# Shaping a nanobody against a protein adenylyltransferase

The target is a protein adenylyltransferase from Actinomycetes, or possibly one domain of it: MAKDGHAYYPAGPVLTEAAEKQYRLLDEKNLLKGLTREEFIIELAEAWGEINVIHSFREGNTRAQVVFFSELARNAGYVLEPAVFLDDPLRDAFVAARFHSQDTGENTKLAEVLSTIVRA

The starting nanobody, numbered sequentially along its chain, is: EVQLLESGGGEVQPGGSLRLSCAASGFTVSSSIMSWYRQAPGKQREWVSVILELGSTLYAESVKGRFTISRDNAKNTLYLQMSSLRAEDTAVYYCARFTVSPDEGLTSSWGQGTLVTVKP

Predicted structure:
Amino acid sequence: MAKDGHAYYPAGPVLTEAAEKQYRLLDEKNLLKGLTREEFIIELAEAWGEINVIHSFREGNTRAQVVFFSELARNAGYVLEPAVFLDDPLRDAFVAARFHSQDTGENTKLAEVLSTIVRA
Amino acid sequence: EVQLLESGGGEVQPGGSLRLSCAASGFTVSSSIMSWYRQAPGKQREWVSVILELGSTLYAESVKGRFTISRDNAKNTLYLQMSSLRAEDTAVYYCARFTVSPDEGLTSSWGQGTLVTVKP
């Protein structure tokens, strides 16, 4: 189903399998613990890009995603700058980078935005 | 002192092109988060585009494919090349710089704006 002009996984069994796969991959990567900041940012961008396709916008899940990844970051020893989610400049860039990752499978732009908000 | 000075606005016919410039002083555009915003009469200011420190570019959906953000390091100048202009692109366009620091979080600096009018 394409919502807001971007492709999403279709609802039903395929969507459920995609979500379960992504959470298993995070668990296999030890919830991104033990990574350098640069490694963490790359892996975070990949995980967030895939989760966004699965969960974003369909049921108002953006806040839940922010909470989930903020806690994942904290547990891994990093902090996401909260201003990104409140301020227009980086919030808009963050949203656009998520759509670019979703549309192309390329996470470099999302990783660059995240590099401005991830702190030790 | 950080200063941002926009220029290049004016009147243009639908389908036309303009290039906006933002001359910067007090910092280096090539290592900064630089953005364009616009505000149409009676509307809230909206994000148009950003170029990140490492050079990644992102655009609002409404301008994607028609506008190009770029910078010239030698001139310390940010650009917005606008093409296929439409009446809804009529606005005052603002250049902005954003920084993120451990001490201050997210901070911004803004120019005075340059008016773009797309005649009906």

Every structure and binding outcome described here is computed rather than measured.

## The edge of CDR3

The first candidate swaps the binder's leucine 106 to alanine. In the starting design, our initial baseline, this leucine rests against the target's Leu90. Is predicted binding stronger or weaker?

Much stronger, and this candidate becomes the baseline. Ala106 only grazes the target's Glu81 and Ala83, but the binder's Tyr37 gains hydrogen bonds to the target's Asp88 backbone and to Asp92, which it also lies against. Meanwhile, binder residues Ile33 and Trp47 leave the target's Leu90 and Ala93, respectively, and binder Ser56 loses a backbone hydrogen bond to target Glu112. The smaller side chain may let the nanobody settle into a better position.

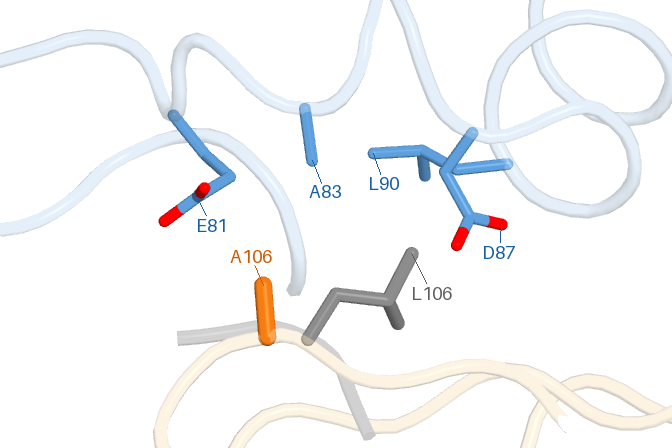
Leucine 106 to alanine, with the old side chain in gray, the new one in orange, and target residues Glu81, Ala83, Asp87 and Leu90 in blue. These views use one predicted model apiece and draw its polar contacts as dashes; the text goes by what most predictions agree on, which may be fewer bonds.

## CDR2 against the target's helices

This candidate combines serine 56 to tyrosine, leucine 58 to phenylalanine and serine 108 to methionine. Ser56 touches the target's Lys109 and hydrogen-bonds to its Glu112, while Leu58 nestles among its Ala96, Ala97, His100 and Lys109. In CDR3, Ser108 hydrogen-bonds to target Asp87 and touches Pro89. What happens to binding?

It probably deteriorates sharply, and no reliable binding arrangement emerges. Larger side chains may crowd these sites, though no single swap can be blamed.

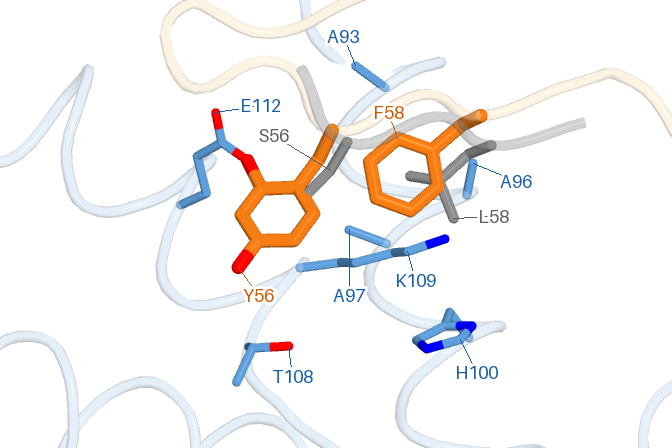
Leucine 58 to phenylalanine and serine 56 to tyrosine, near target Ala96, His100, Lys109 and Glu112.

The binder's Leu52 lies against the target's Glu112 and Val113. What is the verdict on swapping leucine 52 to arginine?

Highly detrimental, by prediction, and the nanobody cannot be placed with confidence. Although arginine could in principle pair with Glu112, the site beside Val113 seems to prefer a compact, nonpolar partner.

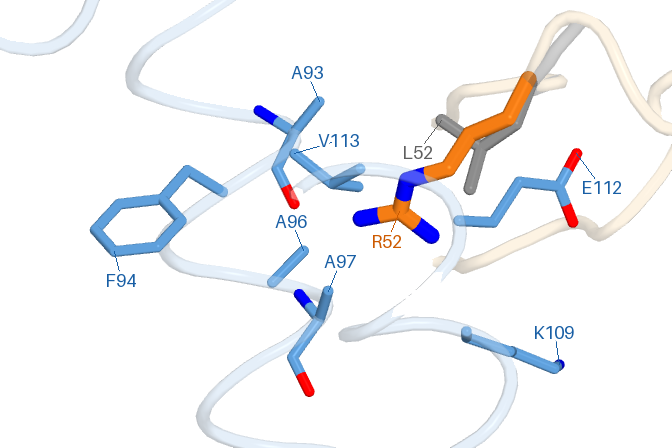
Leucine 52 to arginine, overlaid on the baseline pose, with target Lys109, Glu112 and Val113.

Next comes leucine 58 to tryptophan, on its own, in the patch formed by the target's Ala96, Ala97, His100 and Lys109. Is binding lost?

Yes, predicted binding declines steeply, leaving no trustworthy pose. The small alanines probably let the binder approach the helix closely, with room for leucine but too little for tryptophan's double ring.

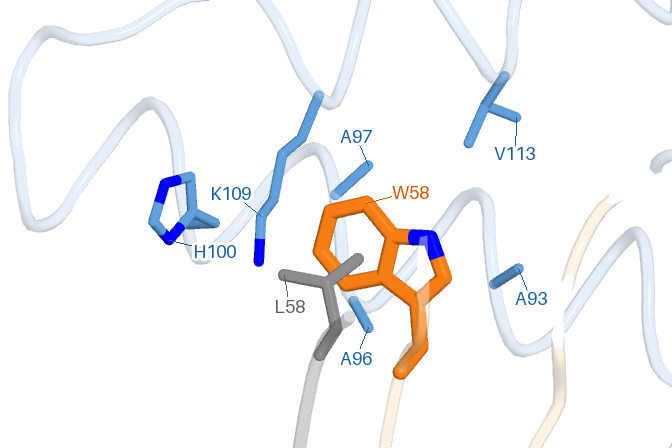
Leucine 58 to tryptophan, beside target Ala96, Ala97, His100 and Lys109.

Now take leucine 58 to asparagine, arginine 97 to isoleucine and phenylalanine 98 to leucine together. Leu58 covers the alanine patch. In CDR3, Arg97 brushes the target's Pro89, and Phe98 lies across its Ala83, Asp87, Pro89 and Leu90. Stronger or weaker?

Far weaker in the prediction, which settles on no convincing complex. Reduced nonpolar contact at positions 58 and 98 is a plausible cause, but the effects cannot be separated.

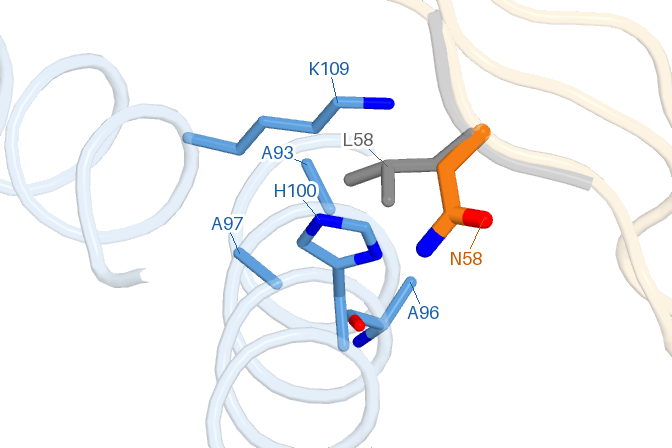
Leucine 58 to asparagine, overlaid on the baseline pose, with target Ala96, Ala97 and His100.

Leu58 touches the target's Lys109 as well as its alanines and His100. What happens to binding when the only swap is leucine 58 to lysine?

It probably becomes much worse, and the binder's position is uncertain. Lysine would bring a positive charge into a largely nonpolar contact beside another lysine, which is likely to be costly.

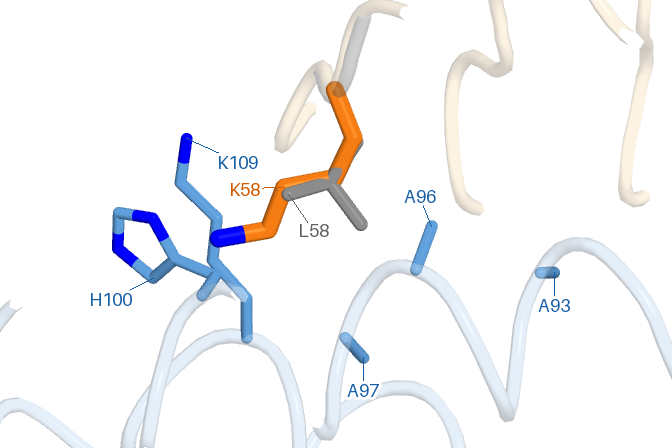
Leucine 58 to lysine, overlaid on the baseline pose, with target Ala96, Ala97, His100 and Lys109.

## Around the target's Asp88 and Pro89

In CDR1, the binder's Ser35 makes only glancing contact with the target's Pro89. How would you judge serine 35 to phenylalanine?

It is predicted to be very harmful. The ring does press against the target's Pro89 and Ala93. However, target Asp88 loses its backbone hydrogen bond with binder Tyr37 and its salt bridge with binder Arg45, and binder Phe98 leaves target Ala83. The ring may act as a wedge, making its own contacts at the expense of its neighbors'.

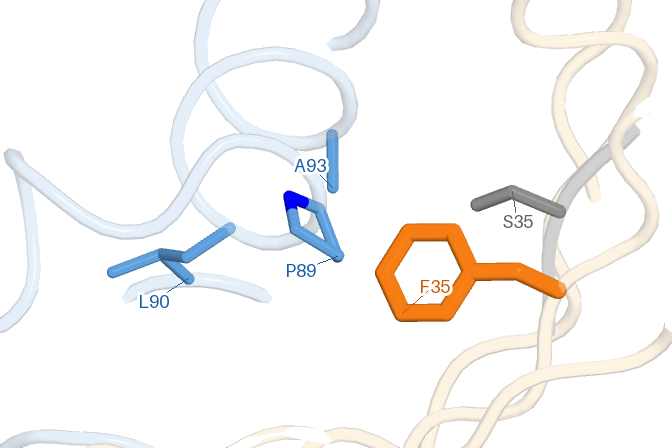
Serine 35 to phenylalanine, beside target Pro89, Leu90 and Ala93.

Another candidate swaps phenylalanine 98 to arginine, replacing the ring that covers the target's Ala83, Asp87, Pro89 and Leu90. Is binding lost?

Yes, computed binding falls a long way. Arg98 still touches Pro89 and Leu90, and it forms a salt bridge with target Asp88. But the binder's Tyr37 and Arg45 lose their bonds to that aspartate, and its Ser108 loses the hydrogen bond to target Asp87. The new charge pair appears to displace a more valuable polar network.

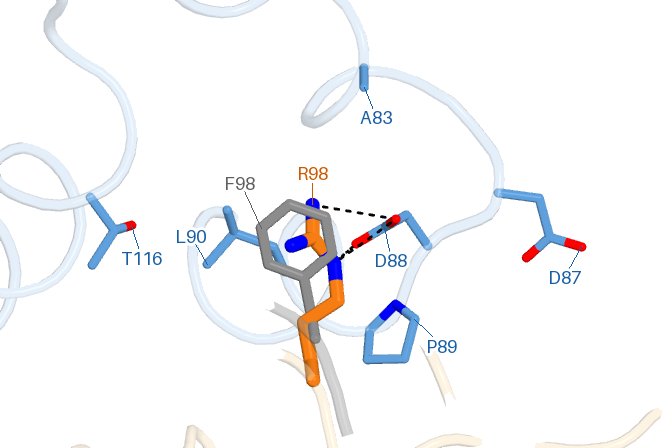
Phenylalanine 98 to arginine, with target Asp87, Asp88, Pro89 and Leu90.

## The alanine patch and the Pro89 region

Consider leucine 54 to tryptophan, leucine 58 to histidine and arginine 97 to lysine. Leu54 leans on the target's Glu112 and makes a backbone hydrogen bond to it, Leu58 occupies the alanine patch, and Arg97 skims target Pro89. Which word fits the binding, stronger or weaker?

Weaker, by a wide predicted margin. There is no dependable pose to explain why, though histidine may be too polar for position 58 and the other swaps may contribute.

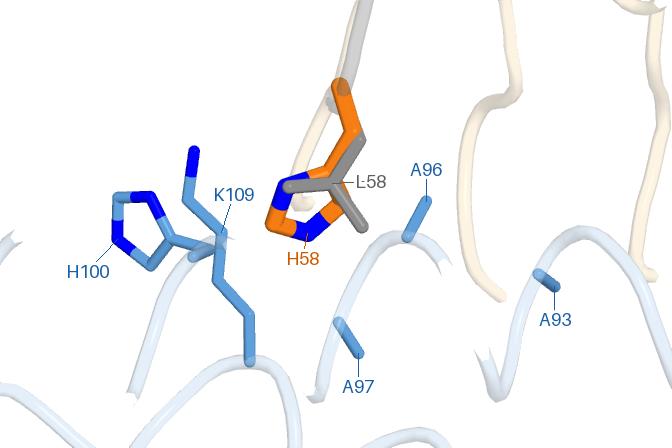
Leucine 58 to histidine, overlaid on the baseline pose, with target Ala96, Ala97 and His100.

The next candidate carries serine 35 to arginine, glutamate 53 to valine and leucine 58 to glutamate. Ser35 just reaches the target's Pro89, Glu53 lightly touches its Glu112 and Thr116, and Leu58 sits on its alanines. What becomes of binding?

It is expected to deteriorate severely, and no clear docking arrangement appears. Burying a charge at position 35 or 58 could be responsible, so this says little about valine at 53.

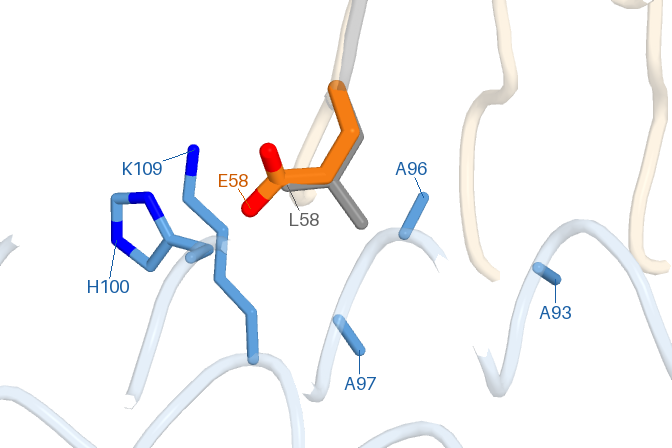
Leucine 58 to glutamate, overlaid on the baseline pose, with target Ala96, Ala97, His100 and Lys109.

The binder's Ser108 hydrogen-bonds to the target's Asp87 and rests on its Pro89. What is the verdict on serine 108 to glutamine?

Strongly detrimental to modelled binding. Gln108 stays against Pro89, and binder Val100 gains contact with target Glu81, but the hydrogen bond to Asp87 disappears. Glutamine is polar too, yet its greater length probably puts its bonding atoms out of position.

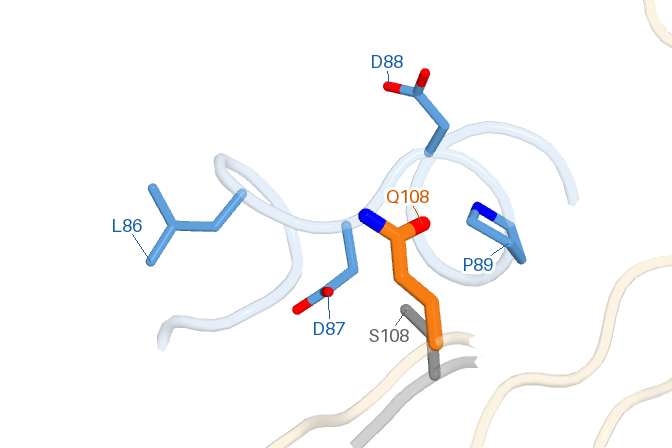
Serine 108 to glutamine, beside target Asp87, Asp88 and Pro89.

Now combine threonine 57 to glutamine, leucine 58 to methionine and phenylalanine 98 to glutamate. Thr57 makes a backbone hydrogen bond to the target's Lys109, Leu58 covers the alanine patch, and Phe98 spans target Ala83, Asp87, Pro89 and Leu90. Is binding lost?

Yes, the predicted decline is large, with no credible placement of the binder. Glutamate may be repelled by the target's Asp87 and Asp88. Whether methionine alone could stand in for Leu58 remains open.

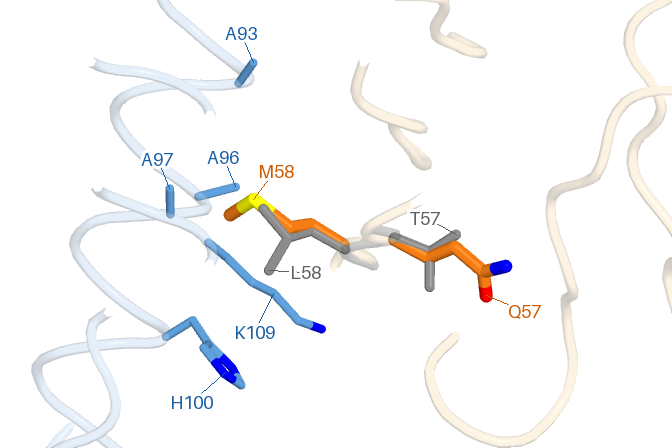
Leucine 58 to methionine and threonine 57 to glutamine, overlaid on the baseline pose, with target Ala96, His100 and Lys109.

## Near the target's Thr116 and Arg119

This candidate brings glutamate 53 to isoleucine, valine 100 to aspartate and serine 101 to threonine. Glu53 grazes the target's Glu112 and Thr116, Val100 grazes its Glu81, Thr116 and Arg119, and Ser101 has no consistent partner. Stronger or weaker?

Stronger, by prediction, so these swaps join Ala106 in the baseline. Ile53 rests on target Thr116 and makes a backbone hydrogen bond to Glu112. Asp100 forms a salt bridge with target Arg119, which Thr101 lightly touches. The binder's Phe98 trades target Ala83 and Pro89 for Ile117, and its Ala106 now meets target Val84. The salt bridge and the removal of a negative charge near Glu112 may both help, but neither is tested alone.

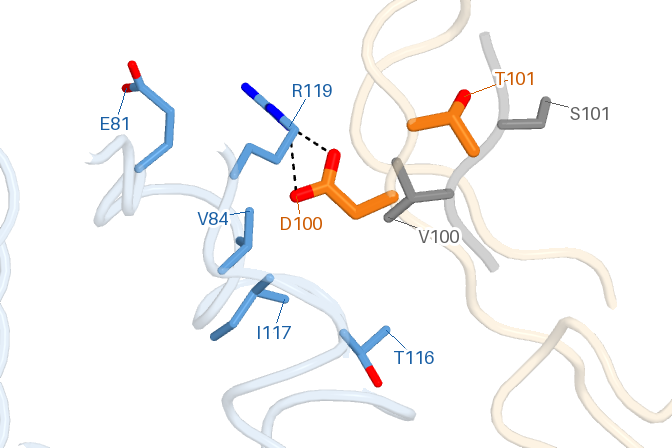
Valine 100 to aspartate and serine 101 to threonine, with target Glu81, Thr116 and Arg119.

On this baseline, take isoleucine 33 to tyrosine, phenylalanine 98 to tryptophan and serine 108 to asparagine. Ile33 touches the target's Thr116, Phe98 lies against its Asp87, Leu90, Thr116 and Ile117, and Ser108 bonds to its Asp87 beside Pro89. What happens to binding?

It probably worsens greatly, and the complex has no well-defined arrangement. Each swap adds bulk, so crowding is a reasonable guess, although its location is unknown.

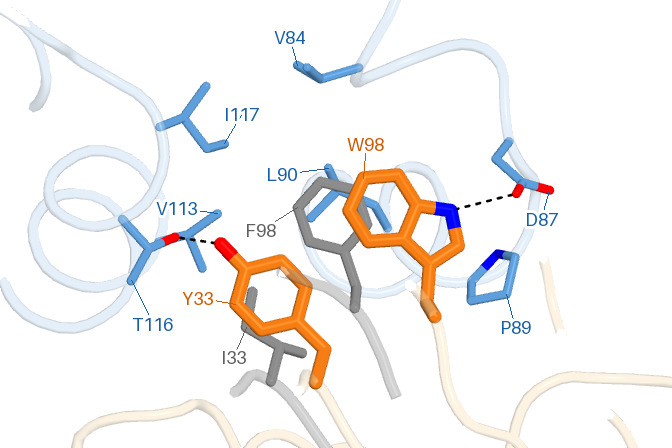
Phenylalanine 98 to tryptophan and isoleucine 33 to tyrosine, with target Asp87, Leu90, Thr116 and Ile117.

## The CDR2 turn around the target's Glu112

Here the swaps are serine 35 to isoleucine, glycine 55 to asparagine and serine 56 to tyrosine. Ser35 brushes the target's Pro89. Gly55 makes a backbone hydrogen bond to target Glu112, and Ser56 bonds to that glutamate while touching target Lys109. Your verdict?

Very detrimental in the prediction, with no reliable pose. Replacing the small residues of the turn may disturb its hold on Glu112, and isoleucine could add crowding at position 35.

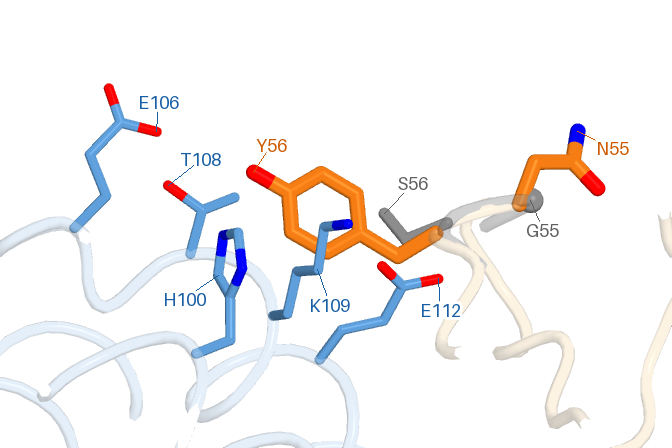
Serine 56 to tyrosine and glycine 55 to asparagine, overlaid on the baseline pose, with target Lys109 and Glu112.

Another candidate combines serine 56 to arginine, threonine 101 to glutamine and proline 102 to tyrosine. Ser56 engages the target's Lys109 and Glu112, while in CDR3, Thr101 and Pro102 skim target Arg119. Is binding lost?

Yes, it is expected to drop heavily, and where the binder sits becomes unclear. Arginine may be too long to reproduce serine's hydrogen bond, or removing proline may loosen CDR3.

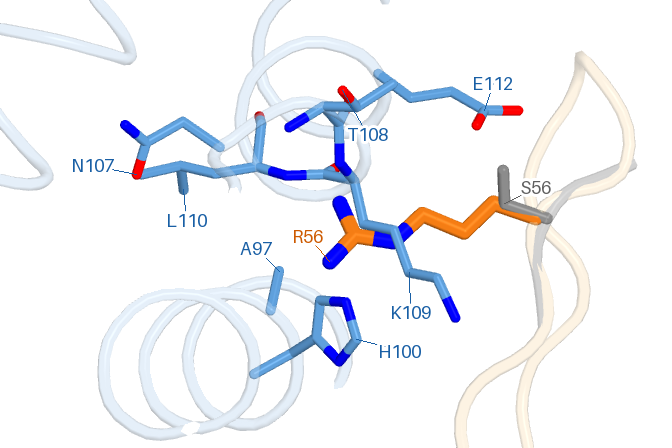
Serine 56 to arginine, overlaid on the baseline pose, with target His100, Lys109 and Glu112.

Now take glycine 55 to lysine alone, where the binder makes a backbone hydrogen bond to the target's Glu112. Is binding stronger or weaker?

Much weaker, as computed, and no convincing pose emerges despite the opposite charges. Glycine can adopt backbone angles that strain other residues, and the turn probably needs that freedom to wrap around Glu112.

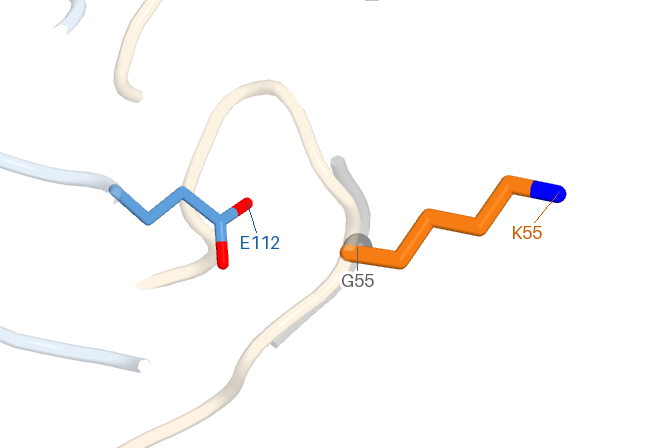
Glycine 55 to lysine, overlaid on the baseline pose, with target Glu112.

## CDR3 beside the target's Val84

The binder's Ala106 sits against the target's Val84. What happens to binding with alanine 106 to glycine?

It probably deteriorates a great deal. Gly106 loses the Val84 contact and only brushes target Asp87. Alanine seems to strike a balance, being less bulky than leucine while offering a methyl group and a stiffer backbone than glycine.

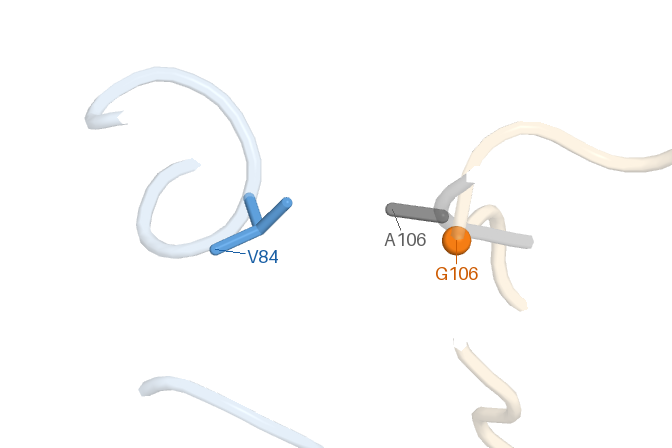
Alanine 106 to glycine, beside target Val84.

## The whole interface

The best design carries leucine 106 to alanine, glutamate 53 to isoleucine, valine 100 to aspartate and serine 101 to threonine. Its interface is modelled with confidence, and it is predicted to bind far better than the starting nanobody.

Its sequence is: EVQLLESGGGEVQPGGSLRLSCAASGFTVSSSIMSWYRQAPGKQREWVSVILILGSTLYAESVKGRFTISRDNAKNTLYLQMSSLRAEDTAVYYCARFTDTPDEGATSSWGQGTLVTVKP

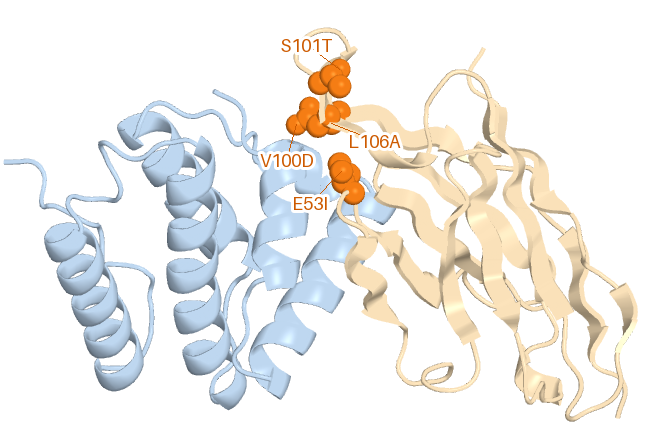
The final complex, with the target in pale blue, the binder in pale orange, and side chains that differ from the start as orange spheres.

The predictions favor a binder that lays moderately sized nonpolar side chains on the target's helices: Leu58 on the Ala96 and Ala97 patch, Leu52 on Val113, and Phe98 against Leu90 and Ile117. Binder residues Ile33 and Ile53 meet target Thr116, while the binder's Trp47, Val50 and Trp110 cover the target helix from Pro89 to Ala96. At binder position 106, alanine is preferred to both leucine and glycine.

They also favor precisely placed polar groups. The CDR2 backbone from Ile53 to Gly55, together with Ser56, holds the target's Glu112, and binder Thr57 makes a backbone bond to target Lys109. The binder's Tyr37 bonds to target Asp88 and Asp92, and its short Ser108 to target Asp87. An aspartate at binder position 100 pairs with target Arg119, although its benefit, like that of Ile53, is seen only in combination.

The predictions argue against large rings at binder positions 35 and 58, positive charges at 52, 55, 58 and 98, and a longer side chain at 108. Above all, they favor preserving the close fit and the existing hydrogen bonds over adding a contact that displaces them.